# Shaping a nanobody against an OsmC family protein

The nanobody covers a largely hydrophobic surface of a bacterial OsmC family protein, where a helical stretch runs into a loop and lies beside a strand. All structures and binding outcomes here come from computer prediction, and none has been measured.

Target sequence: MHQIVVKYEGDLRTRARHLQSGNEIVTDAPIDNHGKGEAFSPTDLASAALASCILTIMGIVGERGGMELKGTRAEVTKDMSPNPRRISSIHVKIYFKIKSR

Starting nanobody: EVQLAESGGGLVEPGGSLRLSCAASGRNSTILIMGWGRQAPGKQRELVATINTDGSALYVDSVKGRFTISRDNAKNTVYLQMNSLKPEDTAVYYCNAIYVGSGLSPSDSWGQGTQVTVSS

Structure prediction before any mutation:
């Protein structure tokens, strides 16, 4: 029944395994929250996941509609609020790649 | 879920113009990309134009130079100005939105469509 298993590995690091594919994602707390900043933080990963889902839906709509959208990119910024430390907003800015014709 | 309402379709002679409008409702959602698709009888629906929040737009080759997509972000409304219409533009035109709903749930929606008929 489990699709993903996430394990705390100590030192504010986690390892998530997608069971069907065997792919893994590692997180590390950011430097400003007692980590080493050597991988996506958990909140960076959440922010990236939102952008990835948006781009995937765009890709499905484009492929079904016959429009070439390959090369579209997103820039993602998360805003953090203190007390308690939390994500306050996620900004996703999308850039089409307009091919020369 | 974002609901889309198209208007502005009709019957027009070749060479004529029409302006389609589509209002999005469901204001608890952030709409990122809007667009127009069309479906002619016996054919699959195809995208015609798409527009980003910053106004940058993409078009299929068959409408470049004739159609202009635009949007009003404050009203969550997208427009399609269709000039130099041809009989092959005859189709039901559908509005499209790609958005993030409440609970950070990305999705897409299509409207019910508005008929455009280009005929002598």

Numbering is sequential along each chain rather than by an antibody scheme, and edits always refer to the binder. At the start, the binder's CDR3 lies along the target's helix from Leu50 to Val61, while CDR1 spans helix and strand. CDR2 meets the target's Met67, Ile94 and Phe96, and framework Leu47 hydrogen-bonds to the target's Gly65, backbone to backbone. Each trial is compared with the baseline, the best design so far.

## Trial 1: L32K, T50I, S56E

What happens with L32K in CDR1 and T50I and S56E in CDR2? The design is predicted to bind better and becomes the baseline. Lys32 gives up leucine's contact with the target's Ile94 but hydrogen-bonds to its Val92 backbone. Ile50 extends threonine's reach from the target's Met67 and Phe96 to Leu69, plausibly suiting that oily patch. Where serine only grazed the target's Phe96, Glu56 bonds to its backbone. No single edit can take the credit.

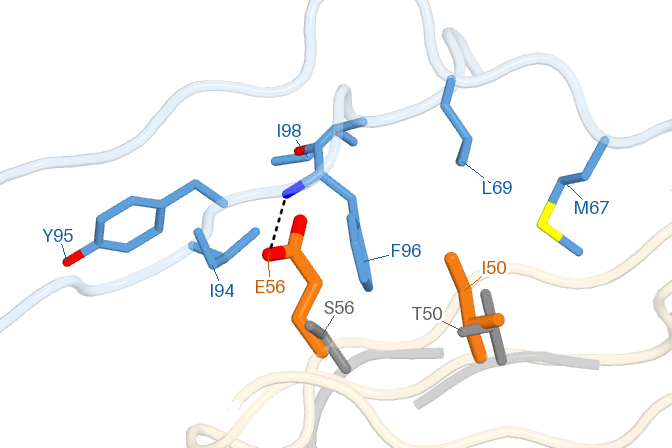
T50I and S56E near the target's Met67, Leu69 and Phe96, with old side chains gray, new ones orange and target residues blue. Throughout, dashed lines are the polar contacts of just the one model drawn; a bond that most other predictions lack is treated as absent in the text.

## Trial 2: N52I

Can isoleucine stand in for asparagine in CDR2? Predicted affinity is lower with N52I. Ile52 rests against the target's Ile94 and Phe96 but cannot make asparagine's hydrogen bond to the Ile94 backbone, and the binder's Glu56 loses its backbone bond too. This strand edge seems to want polar partners.

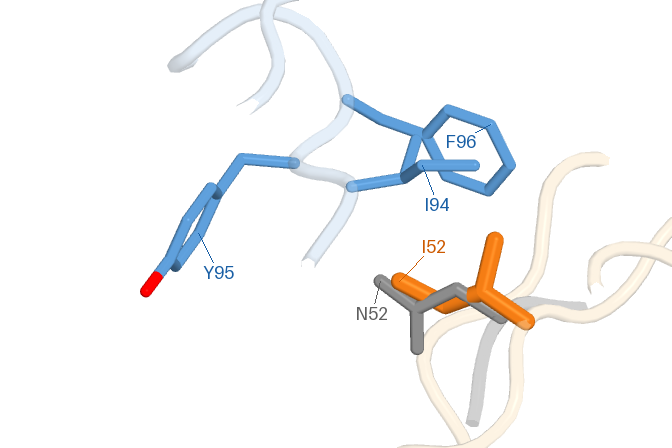
N52I beside the target's Ile94, Tyr95 and Phe96.

## Trial 3: L58I, V100L, S107P

How does L58I in CDR2 fare with V100L and S107P in CDR3? The result is a poorer predicted binder. Ile58 adds the target's Met67, Leu100 trades its Ile54 for Cys53, and Pro107 settles on its Ile57. However, the binder's Pro106 leaves the helix, perhaps because consecutive prolines constrain the loop.

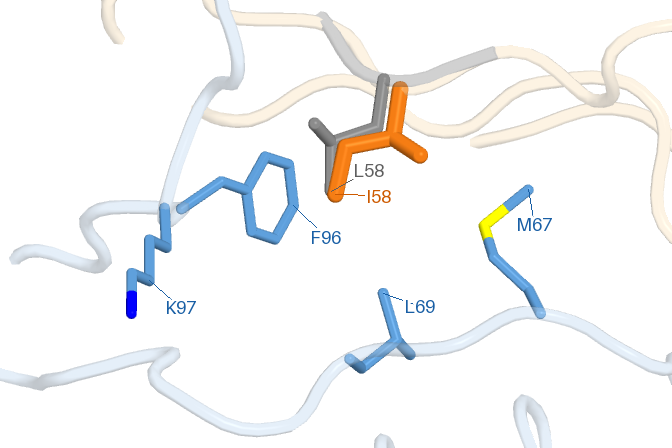
L58I near the target's Met67, Leu69, Phe96 and Lys97.

## Trial 4: I33Y, N96D, S107I

What about I33Y in CDR1, with N96D and S107I in CDR3? By the model, the design is far less likely to bind. Tyr33 keeps the target's Met58 but loses Phe96, and neither Asp96 nor Ile107 finds a steady partner. The backbone bonds made by the binder's Lys32 and Leu47 vanish, suggesting that the nanobody has shifted, possibly to accommodate the ring.

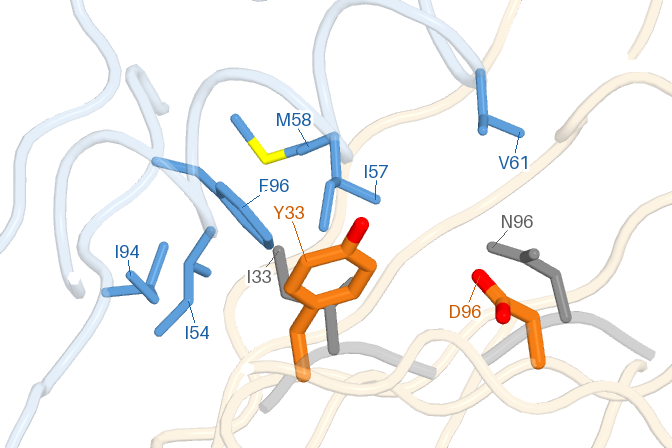
I33Y and N96D with the target's Met58, Val61 and Phe96.

## Trial 5: I50E

Does a negative charge suit position 50 of CDR2? I50E is computed to be strongly unfavorable. Glu50 still meets the target's Met67 and Phe96 but not Leu69, and the binder's Leu47 loses its bond to the target's Gly65. The likely cost is taking a carboxylate out of water and placing it among hydrophobic side chains.

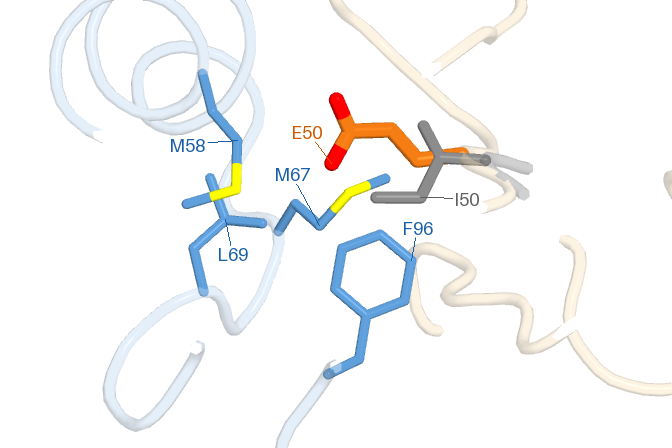
I50E among the target's Met58, Met67, Leu69 and Phe96.

## Trial 6: K32E, L58Y, D108Y

Where do K32E, L58Y and D108Y, one in each CDR, take the design? It is predicted to bind worse. Glu32 loses lysine's contact with the target's Ile54 and its bond to Val92; a carboxylate cannot donate to a backbone carbonyl as lysine can. Tyr58 swings from the target's Phe96 to its Met67–Leu69 loop, bonding to the Glu68 backbone. Tyr108 keeps the target's Ile57 but not Val61. The edits' separate effects cannot be read here.

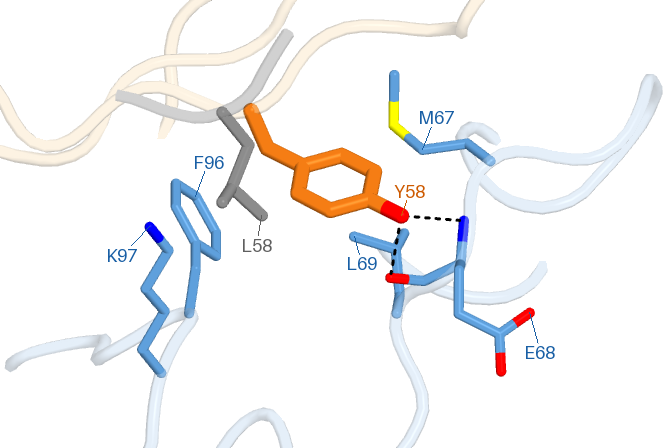
L58Y beside the target's Met67, Glu68, Leu69 and Phe96.

## Trial 7: P106A

What follows when a CDR3 proline becomes alanine? P106A raises predicted affinity and joins the baseline. Ala106 retains the target's Cys53 and Ile54 while releasing Leu50, and the binder's Leu104 now reaches the target's Ala46. A smaller, less constrained residue may let the loop settle farther along the helix.

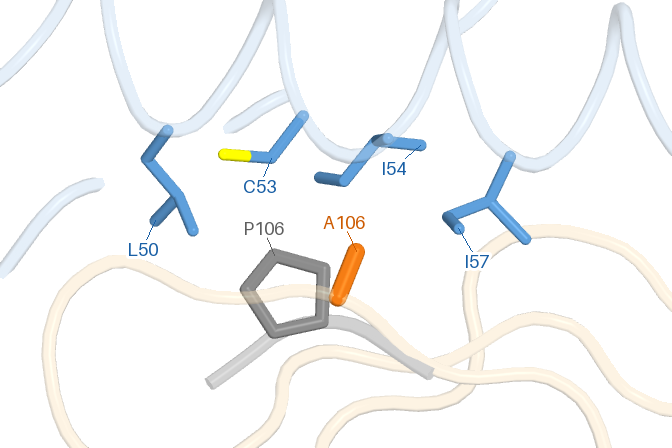
P106A against the target's Leu50, Cys53, Ile54 and Ile57.

## Trial 8: T53L, L104V, A106P

And if T53L in CDR2 accompanies L104V and A106P in CDR3? This is a much poorer predicted binder. Position 53 has no stable target contact before or after. Pro106 regains the target's Leu50, but the shorter Val104 loses its Ala46. Reversing the previous gain probably explains part of the drop.

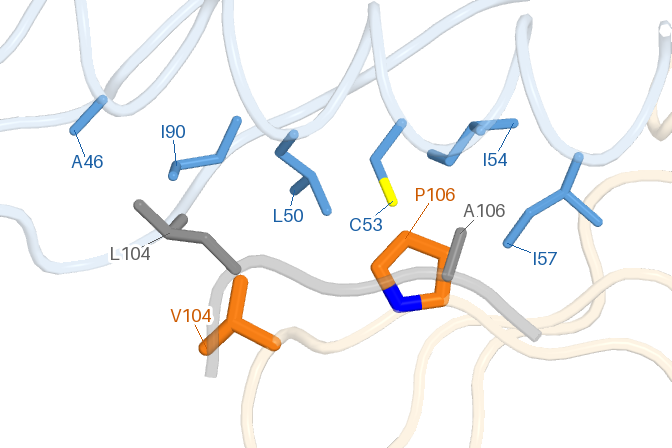
A106P and L104V along the target's Ala46, Leu50, Cys53 and Ile54.

## Trial 9: K32M, I50D, S105Y

What comes of combining K32M, I50D and S105Y across the CDRs? Predicted affinity falls steeply. Met32 stays against the target's Ile54 and Val92 without lysine's hydrogen bond, and Tyr105, like serine, only skims the helix. Asp50 loses the target's Leu69, and the binder's Leu47 lets go of the target's Gly65 and Met67. The resemblance to I50E makes the acid a likely contributor.

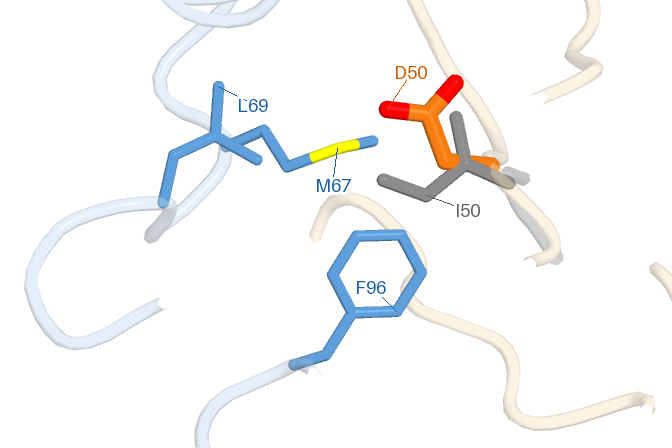
I50D near the target's Met67, Leu69 and Phe96.

## Trial 10: D54F, L104I, D108Y

How do D54F in CDR2 and L104I and D108Y in CDR3 work together? The model makes binding more likely, and all three enter the baseline. Phe54 exchanges a salt bridge with the target's Lys93 for packing against Lys93 and Tyr95. Ile104 spreads from the target's Ala46 to Ala49 and Leu50. Tyr108 keeps aspartate's contacts with the target's Ile57 and Val61 and hydrogen-bonds to Arg64. Broader nonpolar coverage may outweigh the lost charge pair.

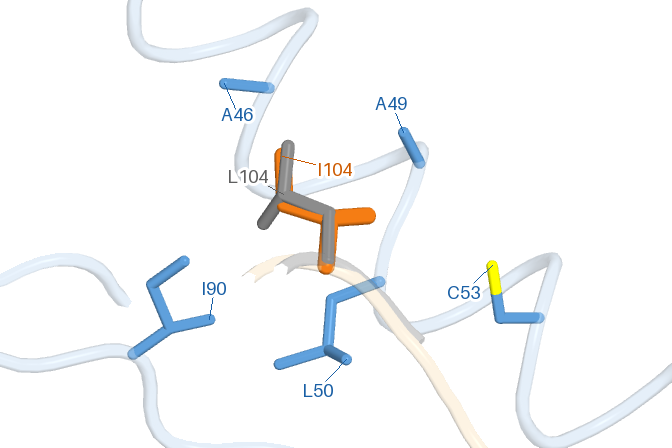
L104I by the target's Ala46, Ala49 and Leu50.

## Trial 11: F54I, G103R, A106L

What do F54I in CDR2 and G103R and A106L in CDR3 do? The design is predicted to bind far worse, and the model cannot place it reliably on the target. In the baseline, Phe54 covers the target's strand, Gly103 brushes its Leu50, and Ala106 nestles against its Cys53, Ile54 and Ile57. Larger CDR3 residues could crowd the helix, but there are no dependable new contacts to confirm this.

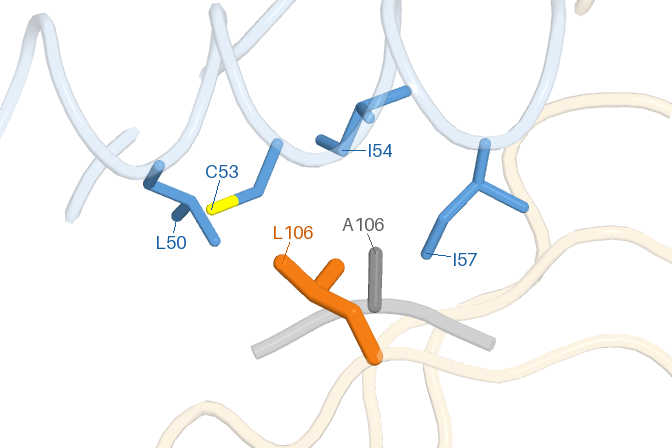
A106L with the target's Leu50, Cys53, Ile54 and Ile57.

## Trial 12: E56V

Would valine serve in place of CDR2's glutamate? E56V is computed to be unfavorable. Glu56 hydrogen-bonds to the target's backbone at Phe96 and Lys97, whereas Val56 simply leans on the target's Ile98. As at position 52, hydrophobic contact appears to be a poor substitute for backbone bonds.

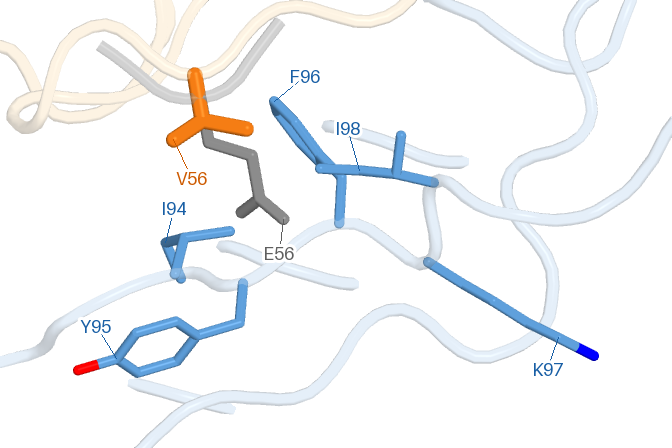
E56V near the target's Phe96, Lys97 and Ile98.

## Trial 13: L58Y

What does L58Y in CDR2 do on its own? Predicted affinity is about the same, so the baseline stands. Tyr58 keeps the target's Phe96, exchanges Lys97 for Met67 and Leu69, and bonds to the Glu68 backbone. Meanwhile, the binder's Phe54 slips off the target's Lys93. Gains and losses may cancel, and this tyrosine now looks an unlikely cause of the drop in trial 6.

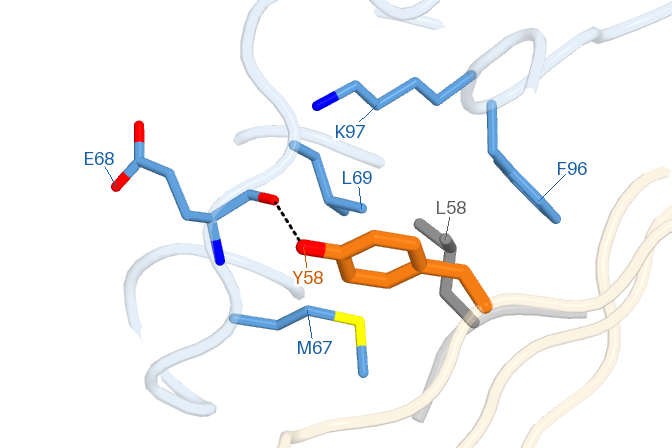
L58Y with the target's Met67, Glu68, Leu69, Phe96 and Lys97.

## Trial 14: I50F, I98S, S107Y

Suppose I50F in CDR2 comes with I98S and S107Y in CDR3: what then? Binding is far less likely, by the model. Phe50 preserves isoleucine's partners, and Tyr107, like serine, hardly meets the target's Ile57. Ser98 abandons the target's Ile57, Met58 and Val61 and touches only Ile54. Uncovering that hydrophobic face is a plausible cause, though it is not tested alone.

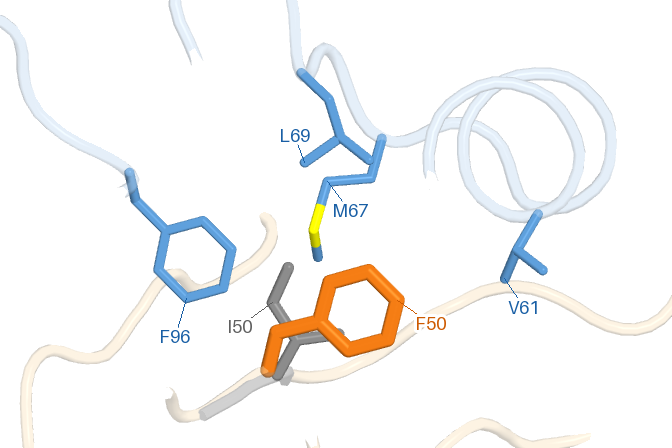
I50F among the target's Val61, Met67, Leu69 and Phe96.

## Trial 15: I50V, E56V, I98W

How does the design respond to I50V and E56V in CDR2 plus I98W in CDR3? It becomes a far poorer predicted binder. Val50 falls short of the target's Leu69, Val56 forfeits the backbone bonds, and the binder's Leu47 parts from the target's Gly65. Trp98 keeps isoleucine's partners, though its bulk may displace the nanobody. E56V alone costs less, so the other edits probably add to the loss.

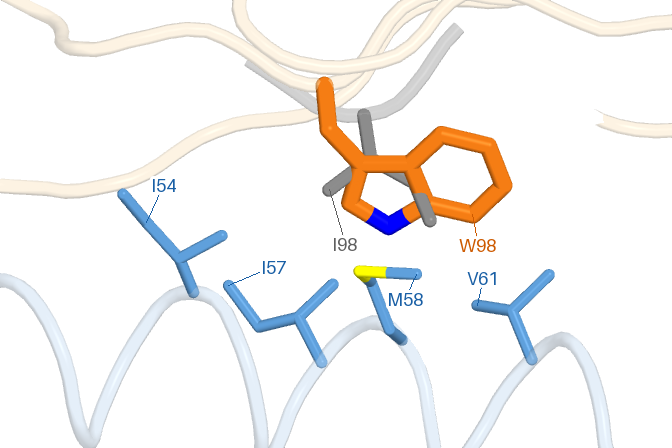
I98W against the target's Ile57, Met58 and Val61.

## Trial 16: I50M, I51V, Y108G

What is the effect of I50M and I51V in CDR2 with Y108G in CDR3? Predicted affinity drops. Met50 trades the target's Leu69 for Met58, and the bond between the binder's Leu47 and the target's Gly65 breaks again. Position 51 remains peripheral. With no side chain, Gly108 loses tyrosine's packing on the helix and its bond to the target's Arg64.

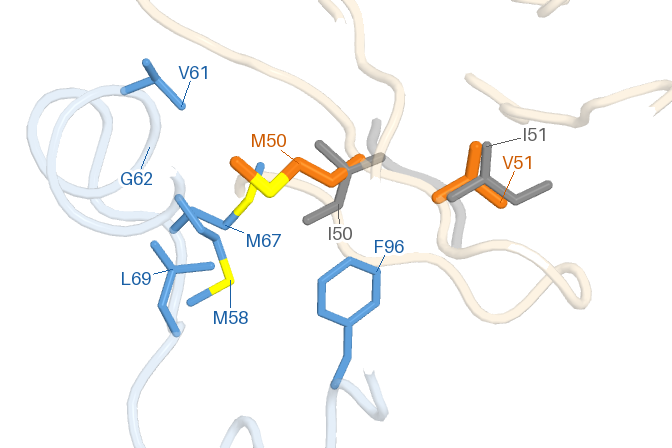
I50M and I51V near the target's Met58, Met67, Leu69 and Phe96.

## Trial 17: F54Q, A57L, Y108L

What about F54Q and A57L in CDR2 alongside Y108L in CDR3? The combination is computed to be unfavorable. Gln54 gains a bond to the target's Ile94 backbone but loses Tyr95, while Leu57, like alanine, scarcely reaches the target's Phe96. Leu108 keeps the target's Val61 but neither Ile57 nor Arg64. The new bond apparently cannot offset the lost contacts.

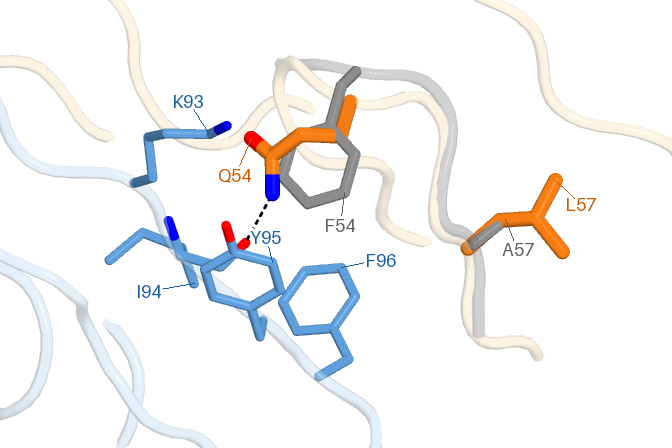
F54Q and A57L along the target's Lys93, Ile94, Tyr95 and Phe96.

## Trial 18: N52I, Y59W, I98T

How do N52I and Y59W in CDR2 fare with I98T in CDR3? The design is predicted to bind much worse, with no trustworthy arrangement of the complex. The edits remove Asn52's bond to the target's Ile94, enlarge a residue that only grazed its Met67, and put a smaller, polar side chain where the binder's Ile98 covered the helix. Weakening both strand and helix contacts may be too much, though no new contacts can be read.

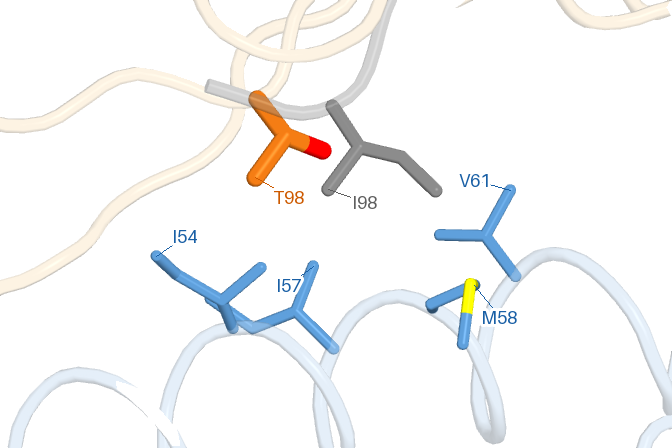
I98T with the target's Ile54, Ile57, Met58 and Val61.

## What this target wants

The best design is that of trial 10, carrying L32K, T50I, D54F, S56E, L104I, P106A and D108Y. It is predicted to bind far better than the start, with a confidently modelled interface.

Final nanobody: EVQLAESGGGLVEPGGSLRLSCAASGRNSTIKIMGWGRQAPGKQRELVAIINTFGEALYVDSVKGRFTISRDNAKNTVYLQMNSLKPEDTAVYYCNAIYVGSGISASYSWGQGTQVTVSS

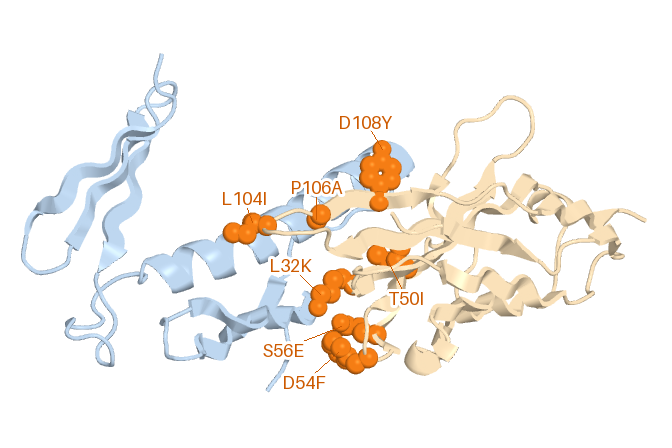
The final complex, with the target pale blue, the binder pale orange and side chains that differ from the start as orange spheres.

Along the target's helix, the predictions favor aliphatic binder residues: Ile33, Ile98, Val100, Ile104 and a small Ala106, with Tyr108 adding both a ring and a hydrogen bond. At the target's Met67, Leu69 and Phe96, they favor the binder's Ile50, with Leu47 bonded to the target's Gly65 nearby. Along the strand, they favor the binder's Lys32, Asn52 and Glu56 as partners for the exposed backbone, and Phe54 over the target's Lys93 and Tyr95. Binder position 58 accepts leucine or tyrosine.

The clearest things to avoid, from single edits, are glutamate at binder position 50, aliphatic replacements at 52 and 56, and proline at 106. Combined edits also caution against aspartate at 50, polar or very bulky residues at 98, and extra bulk at 33 or 106.